# Side-chain replacements in a nanobody designed against a Nudix hydrolase domain-containing protein

The target is a Nudix hydrolase domain-containing protein.

Target sequence: MTVKRSAGLLLFRTSGGTLEVLIAHMGGPAWASRDAGAWSVPKGEYEADETPEAAARREFVEELGLPAPDGEPVPLGETRQASGKIVTVWAVEADLDPAAVVPGTFTMEWPRGSGRSREFPEVDRVAWFTPEEAAPRLVSGQQVFLERLAEYVRGRDEG

Starting nanobody, numbered sequentially along the chain: QVQLQESGGGLVQPGGSLRLSCAASGFTFSDYIMSWVRQAPGEGREWVSDILGTDGEAFYADSVKGRFTIARDNVKNTLYLLMDSLKSDDTAVYYCARYKLDEDNRGSLEFDHWGQGTQVTVSS

Modelled complex:
Amino acid sequence: MTVKRSAGLLLFRTSGGTLEVLIAHMGGPAWASRDAGAWSVPKGEYEADETPEAAARREFVEELGLPAPDGEPVPLGETRQASGKIVTVWAVEADLDPAAVVPGTFTMEWPRGSGRSREFPEVDRVAWFTPEEAAPRLVSGQQVFLERLAEYVRGRDEG
Amino acid sequence: QVQLQESGGGLVQPGGSLRLSCAASGFTFSDYIMSWVRQAPGEGREWVSDILGTDGEAFYADSVKGRFTIARDNVKNTLYLLMDSLKSDDTAVYYCARYKLDEDNRGSLEFDHWGQGTQVTVSS
Repeated sequence: MTVKRSAGLLLFRTSGGTLEVLIAHMGGPAWASRDAGAWSVPKGEYEADETPEAAARREFVEELGLPAPDGEPVPLGETRQASGKIVTVWAVEADLDPAAVVPGTFTMEWPRGSGRSREFPEVDRVAWFTPEEAAPRLVSGQQVFLERLAEYVRGRDEG
Repeated sequence: QVQLQESGGGLVQPGGSLRLSCAASGFTFSDYIMSWVRQAPGEGREWVSDILGTDGEAFYADSVKGRFTIARDNVKNTLYLLMDSLKSDDTAVYYCARYKLDEDNRGSLEFDHWGQGTQVTVSS
């Protein structure tokens, strides 16, 4: 069984001394009506001929329709999801207006058995959250990146 | 471990009714689209019905629309299929199935877990 790999880009900012992260709510019928466990770091799968950092930036553009910010990437490492998928995340300090997002789309047969193809947004909204707000919203397994980011930010500020 | 176990099948006359149940365990049931899929003798598997996790919106194959009702109880972690006006063409093994959740491949129509099935036989 081939281990799948996915890479993502986690934007963060400090607003009034409060750390916030940008996460995206997944579109489509499996996800659209859910809140808890239905948000993700913007990310996607990649093949062996692409580096994880390049994949993270490519997927950011594909999902959000905006250029990936130029800031220096902070590696947050990887984690294994319950499915066995390995997720690698880079953080970039940047600001972004959620209203400027122009999401990519995907197509699927919907309803099932209908023979009708429908187009859905890859993400149907994005938002800035504190780590406390983001944790219950993220797909299970991604919470560790919030912890690693907080450690990085604290270490930077303390010197 | 993910487990899906169907029950409630049996022998019924044309025009009759049955209620199938599927007991689910080992996962957060309300997070998943759940499905009934059937397989008649010598045939491939045929999708019957889906039900969404949170709002309970339901979808049906044209062949069963108006006769079958899918339902779920997220407290008891149980999926149901109420079958009315049964026809001989409904004779099949009925499977409870769970759609794979894949946050990277949101258009996927794959099932990642199946029950053992329950036999429904509509006699002529």

All structures and binding outcomes described here are computational predictions, and none has been measured.

## CDR1 and the center of CDR3

The first design introduces Ile33→Phe/Arg106→Trp into the nanobody, and predicted binding is much weaker. In the starting complex, binder Ile33 rests against target Ala30, while binder Arg106 forms salt bridges with target Glu63 and Glu122 and lies against Met26, Trp31 and Phe106. The altered nanobody cannot be placed reliably on the target, so its contacts offer no explanation, and neither bulky aromatic can be singled out. The starting sequence remains the template, the best design so far on which the next is built.

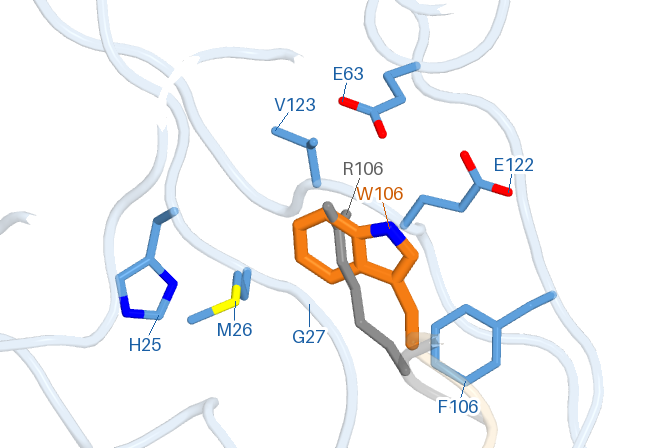
Binder Arg106→Trp is shown with target Met26, Glu63, Phe106 and Glu122, with the old side chain in gray, the new one in orange and the target residues in blue. The close-ups each come from a single predicted structure, whose polar contacts are dashed; a bond that most other predictions lack is treated as absent in the text.

With Tyr99→Pro/Leu101→Gln, predicted affinity increases. Binder Tyr99 hydrogen-bonds to and packs against target Arg112, which proline only grazes. Binder Gln101 keeps the leucine's contact with target Trp31 and adds hydrogen bonds to target Arg34 and the Ala30 backbone. The amide may more than repay what is lost at Arg112, although this design cannot separate the two effects. Both replacements enter the template.

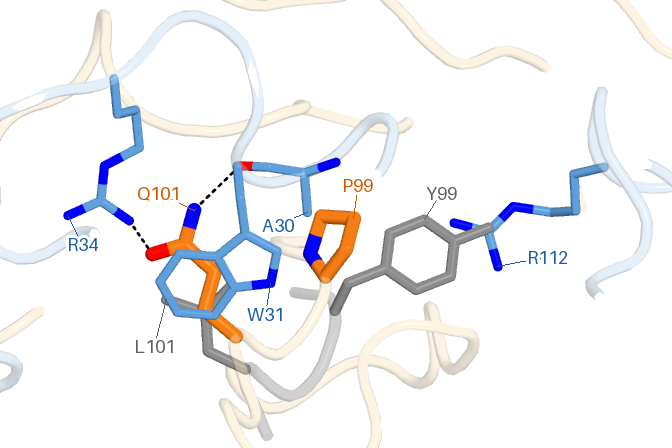
Binder Tyr99→Pro/Leu101→Gln is shown with target Ala30, Trp31, Arg34 and Arg112.

## The site around target Lys43

Glu103→Arg is computed to be strongly unfavorable. The binder's glutamate forms a salt bridge with target Lys43 and a hydrogen bond with Gln81, while packing among Met26, Trp31 and Val139. Arginine preserves that nonpolar packing but loses the polar partners. Bringing a positive charge toward a lysine in place of a negative one probably adds to the cost, and the template keeps Glu103.

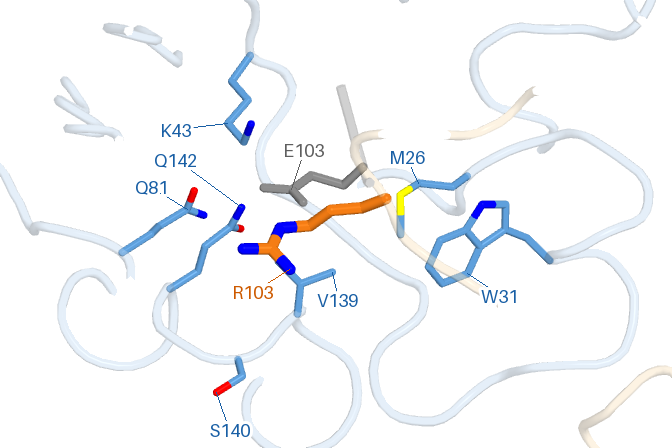
Binder Glu103→Arg appears among target Met26, Trp31, Lys43, Gln81 and Val139.

Predicted affinity decreases with Glu103→Val/Phe111→Asp. Binder Val103 still touches target Met26, Trp31 and Val139, but its side chain cannot bond to Lys43 or Gln81. Binder Asp111 exchanges the phenylalanine's packing against target Arg112 for a salt bridge, and binder Ser35 gains a hydrogen bond to the same arginine. These gains apparently do not make up for the losses, and neither replacement is kept.

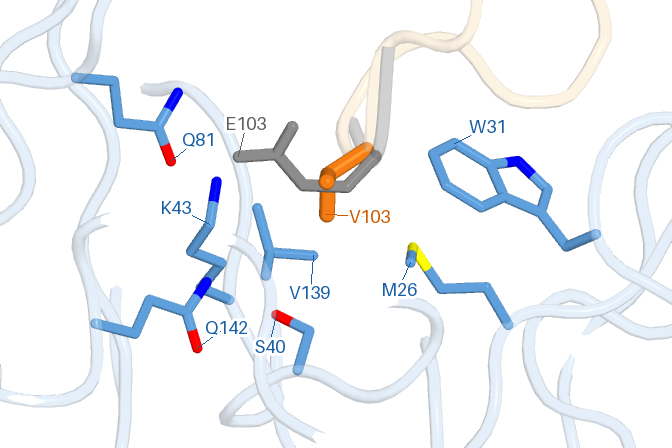
Binder Glu103→Val is drawn with target Met26, Trp31, Lys43, Gln81 and Val139.

## Target Phe106 and the helix around Trp31

The single replacement Gly107→Ala is predicted to be beneficial. Glycine makes only marginal contact with target Phe106 and Met108, whereas the alanine methyl group packs against Phe106. Elsewhere, the backbones of binder Gly53 and Thr54 gain hydrogen bonds to target Ser33, and binder Asp102 loses a salt bridge with target Lys85. The methyl may help both by covering nonpolar surface and by restricting a flexible loop. Ala107 is carried forward.

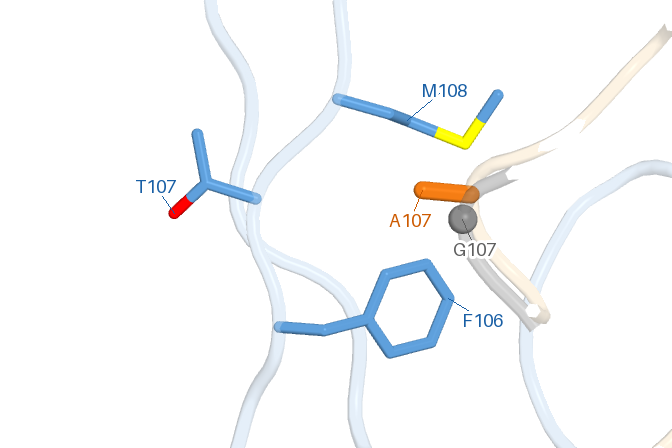
Binder Gly107→Ala is shown beside target Phe106, Thr107 and Met108.

Gln101→Trp makes predicted binding much weaker. The indole lies against target Trp31, Arg34 and Gly37, but it does not reproduce the glutamine's hydrogen bonds to Arg34 and the Ala30 backbone. Because this is the only replacement, it suggests that well-placed polar groups matter more here than a large contact surface. Gln101 stays in the template.

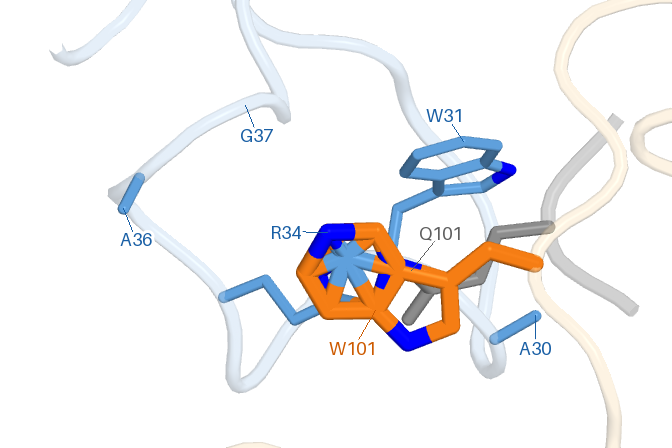
Binder Gln101→Trp is shown with target Ala30, Trp31, Arg34 and Gly37.

## The target's Trp110 loop and Lys43 site

The pair Glu103→Trp/Leu109→Ala is predicted to be strongly deleterious. Binder Trp103 spreads over target Ala24, His25, Met26, Ser40 and Val123 and hydrogen-bonds to the Lys43 backbone, but the salt bridge to that lysine is gone. Binder Leu109 contacts target Ala30, Met108, Trp110 and Arg112, whereas alanine scarcely reaches Arg112. Either the lost charge pair or the lost packing could account for the result, and the template is unchanged.

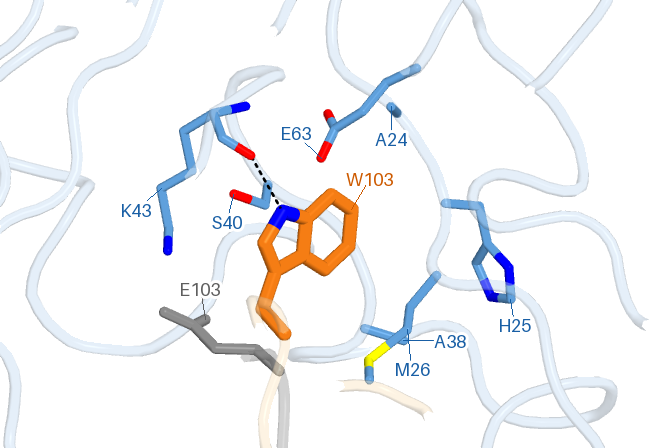
Binder Glu103→Trp appears with target Ala24, His25, Met26, Ser40 and Lys43.

With Leu109→Gln alone, predicted binding is weaker. The binder retains its backbone hydrogen bond to target Arg112, and the new amide bonds to that arginine and to the backbone of target Glu109. In exchange, the leucine's nonpolar packing disappears, as do the backbone bonds from binder Gly53 and Thr54 to target Ser33. The added hydrogen bonds seem insufficient to cover these combined losses, so Leu109 is retained.

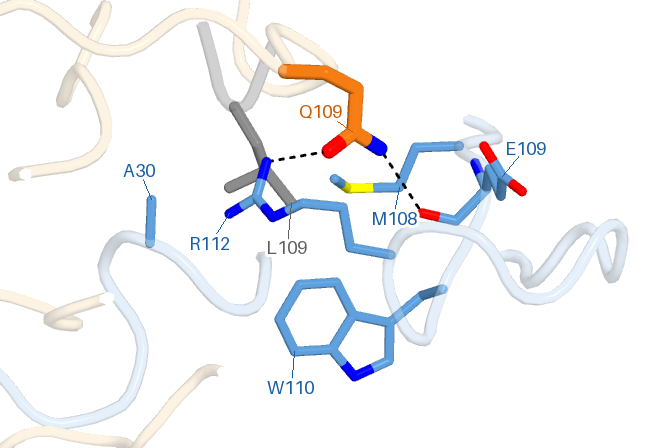
Binder Leu109→Gln is drawn with target Ala30, Met108, Glu109, Trp110 and Arg112.

Predicted affinity decreases sharply with Ser30→Gly/Phe59→Ile. Binder Ser30 only brushes target Ser33, and glycine has no persistent contact. Binder Ile59 meets the same target residues as the phenylalanine, Trp110 and Pro111, so the direct contacts do not explain the size of the effect. A flat aromatic ring may fit these rings better than a branched chain does, and the CDR2 backbone bonds to target Ser33 are also lost. Neither replacement is adopted.

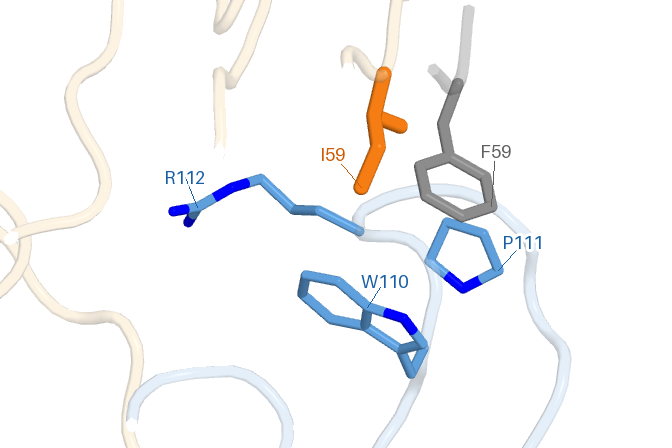
Binder Phe59→Ile is shown beside target Trp110, Pro111 and Arg112.

Glu103→Trp/Phe111→Tyr is computed to be highly unfavorable. Tryptophan again packs broadly around target Met26 without the salt bridge to Lys43 or the hydrogen bond to Gln81. Binder Tyr111 has little of the phenylalanine's contact with target Arg112, and binder Asp50 loses its salt bridge to that residue. The replacements are not separated, but every design lacking Glu103 has weaker predicted binding, which points to a need for the carboxylate. The template stays as it is.

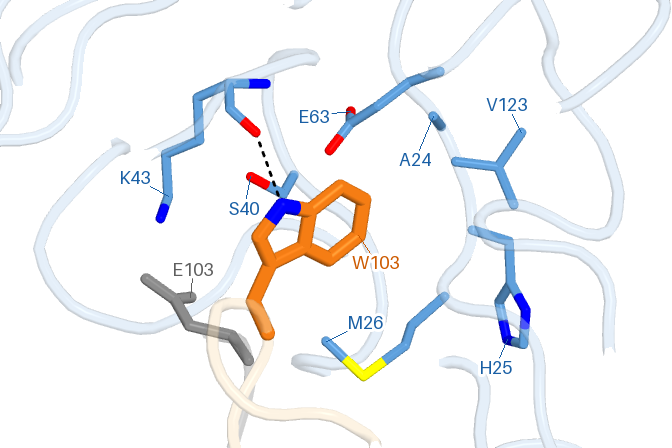
Binder Glu103→Trp is shown among target His25, Met26, Ser40, Lys43, Glu63 and Val123.

## Target Phe106 and Pro29

Ala107→Ser lowers predicted affinity. Serine contacts target Phe106 as alanine does, but its hydroxyl gains no hydrogen bond to the target. Binder Gly53 and Thr54 also lose their backbone bonds to target Ser33, although Thr54 now bonds to that residue's backbone. An unpaired polar group beside an aromatic ring may carry a cost in this template, as may the shift in CDR2. Alanine is kept.

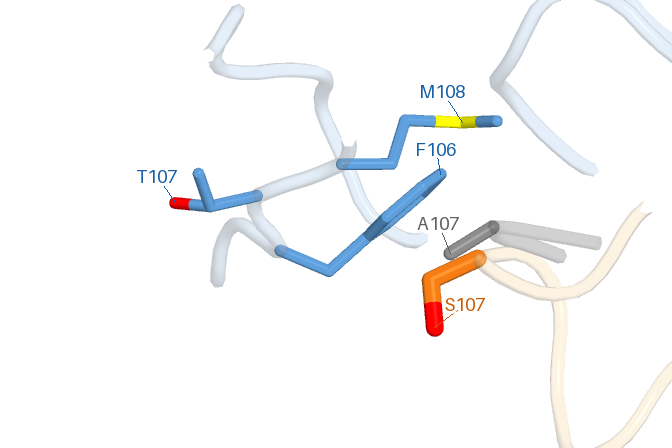
Binder Ala107→Ser appears with target Phe106, Thr107 and Met108.

With Leu52→Met/Arg106→Pro, predicted binding is stronger. Binder residue 52 changes its packing partner from target Trp110 to Pro29. Binder Pro106 stays against target Phe106 but gives up the arginine's contact with Met26 and its salt bridges with Glu63 and Glu122, so those charge pairs are dispensable in this design. Proline may stiffen CDR3 in a suitable shape, and the flexible methionine may fit well against the target helix, but neither effect is isolated. Both replacements join the template.

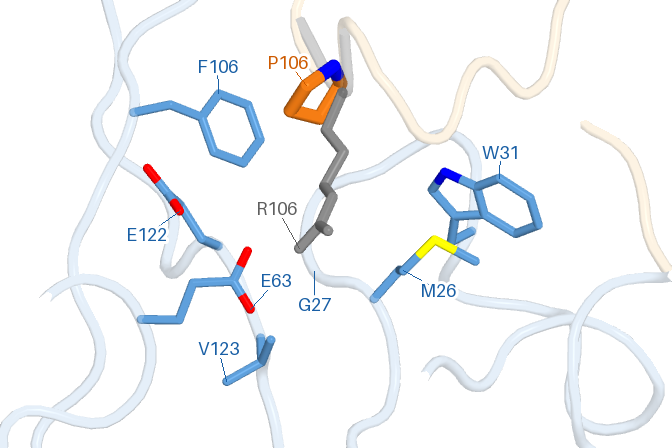
Binder Arg106→Pro is drawn with target Met26, Trp31, Glu63, Phe106 and Glu122.

## Contacts near target Arg34 and Arg112

Asp102→Tyr is predicted to be strongly deleterious. Both side chains make only slight contact with target Trp31, so the direct contacts do not explain the outcome. Nearby, target Arg34 loses its salt bridge with binder Asp31 and its hydrogen bond with binder Gln101. The aspartate may therefore help to position its neighbors in a way that a bulky ring cannot. It remains in the template.

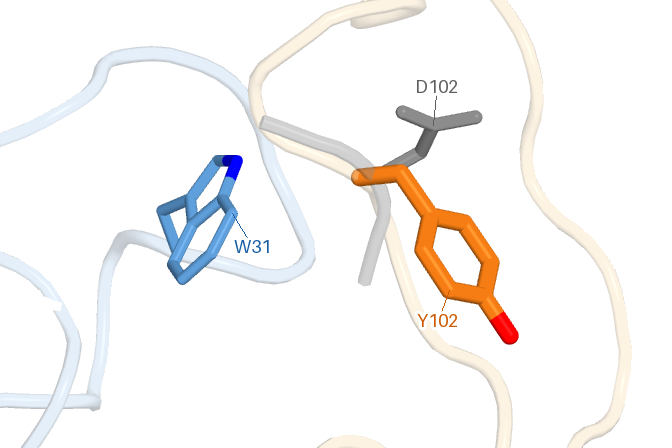
Binder Asp102→Tyr is shown next to target Trp31.

Ala107→Ser/Leu109→Asn leaves predicted affinity about the same. Binder Ser107 preserves the packing against target Phe106 and Met108. Binder Asn109 keeps the leucine's packing and backbone bond at target Arg112, and it adds hydrogen bonds to that arginine and to the backbone of target Glu109. Unlike the earlier Ser107 and Gln109 designs, this one retains the CDR2 backbone bonds to target Ser33. The replacements may offset each other, or the present template may tolerate polar residues better. With no predicted gain, neither is carried forward.

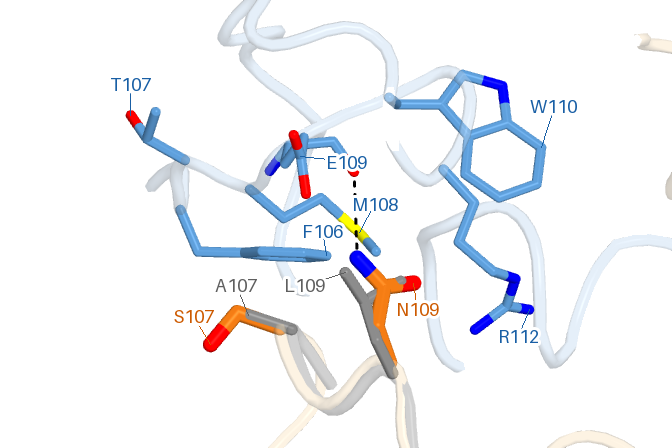
Binder Ala107→Ser/Leu109→Asn appears with target Phe106, Met108, Glu109 and Arg112.

For Met52→Ala/Gln101→Leu, predicted binding is much weaker. Binder Ala52 loses the methionine's contact with target Pro29 and finds no other steady partner. Binder Leu101 lies against target Ala30, Trp31 and Arg34 but cannot form the glutamine's hydrogen bonds. Bonds from binder Tyr32 to target Arg34 and from the CDR2 backbone to target Ser33 also disappear. The result is consistent with a preference for an amide at position 101, though shortening residue 52 may contribute, and the template is retained.

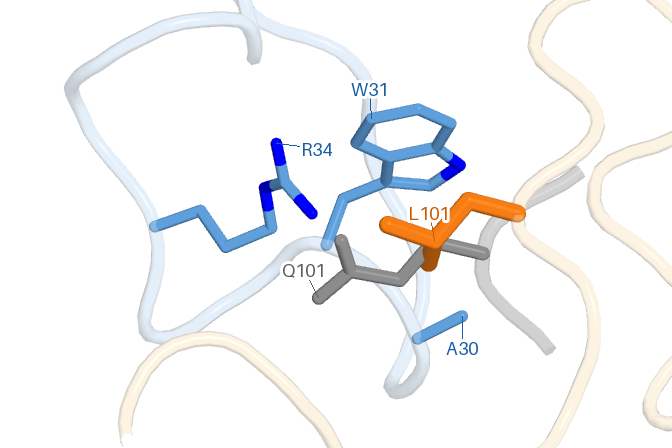
Binder Gln101→Leu is shown with target Ala30, Trp31 and Arg34.

## The interface as a whole

The best design overall carries Leu52→Met/Tyr99→Pro/Leu101→Gln/Arg106→Pro/Gly107→Ala. Its predicted binding is much stronger than that of the starting nanobody, and its interface is modelled with confidence.

Final sequence: QVQLQESGGGLVQPGGSLRLSCAASGFTFSDYIMSWVRQAPGEGREWVSDIMGTDGEAFYADSVKGRFTIARDNVKNTLYLLMDSLKSDDTAVYYCARPKQDEDNPASLEFDHWGQGTQVTVSS

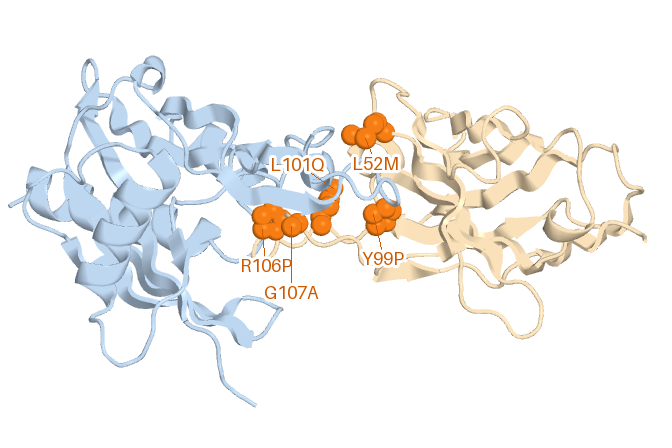
The whole final complex is shown with the target in pale blue, the binder in pale orange and the side chains that differ from the start as orange spheres.

The predictions favor a binder whose CDR3 matches specific polar groups on the target. The clearest cases are glutamate at binder position 103, paired with target Lys43 and Gln81, and glutamine at 101, bonded to target Arg34 and the Ala30 backbone. Aspartate is preferred to tyrosine at 102 despite making little direct contact. The model also pairs binder Asp31 with target Arg34, binder Asp50 with target Arg112, and binder Asp104 with target Lys43 and Lys85, although no replacement tests these acids.

Around these polar contacts, the predictions favor close nonpolar packing. Alanine at binder position 107 suits target Phe106 and Met108, and leucine at 109 lies along target Arg112, with serine and asparagine together a neutral alternative. Met52 and Pro106 are supported as a pair, and Pro99 only alongside Gln101. Binder Phe59 against target Trp110 and Pro111, and binder Phe111 against target Arg112, appear worth keeping, though each is changed only in combination.

The predictions disfavor a positive or hydrophobic residue at binder position 103, large aromatics at 101 to 103, and changes that cost the hydrogen bonds to target Ser33 and Arg34. At these polar sites, extra bulk is not expected to make up for a lost charge pair or hydrogen bond.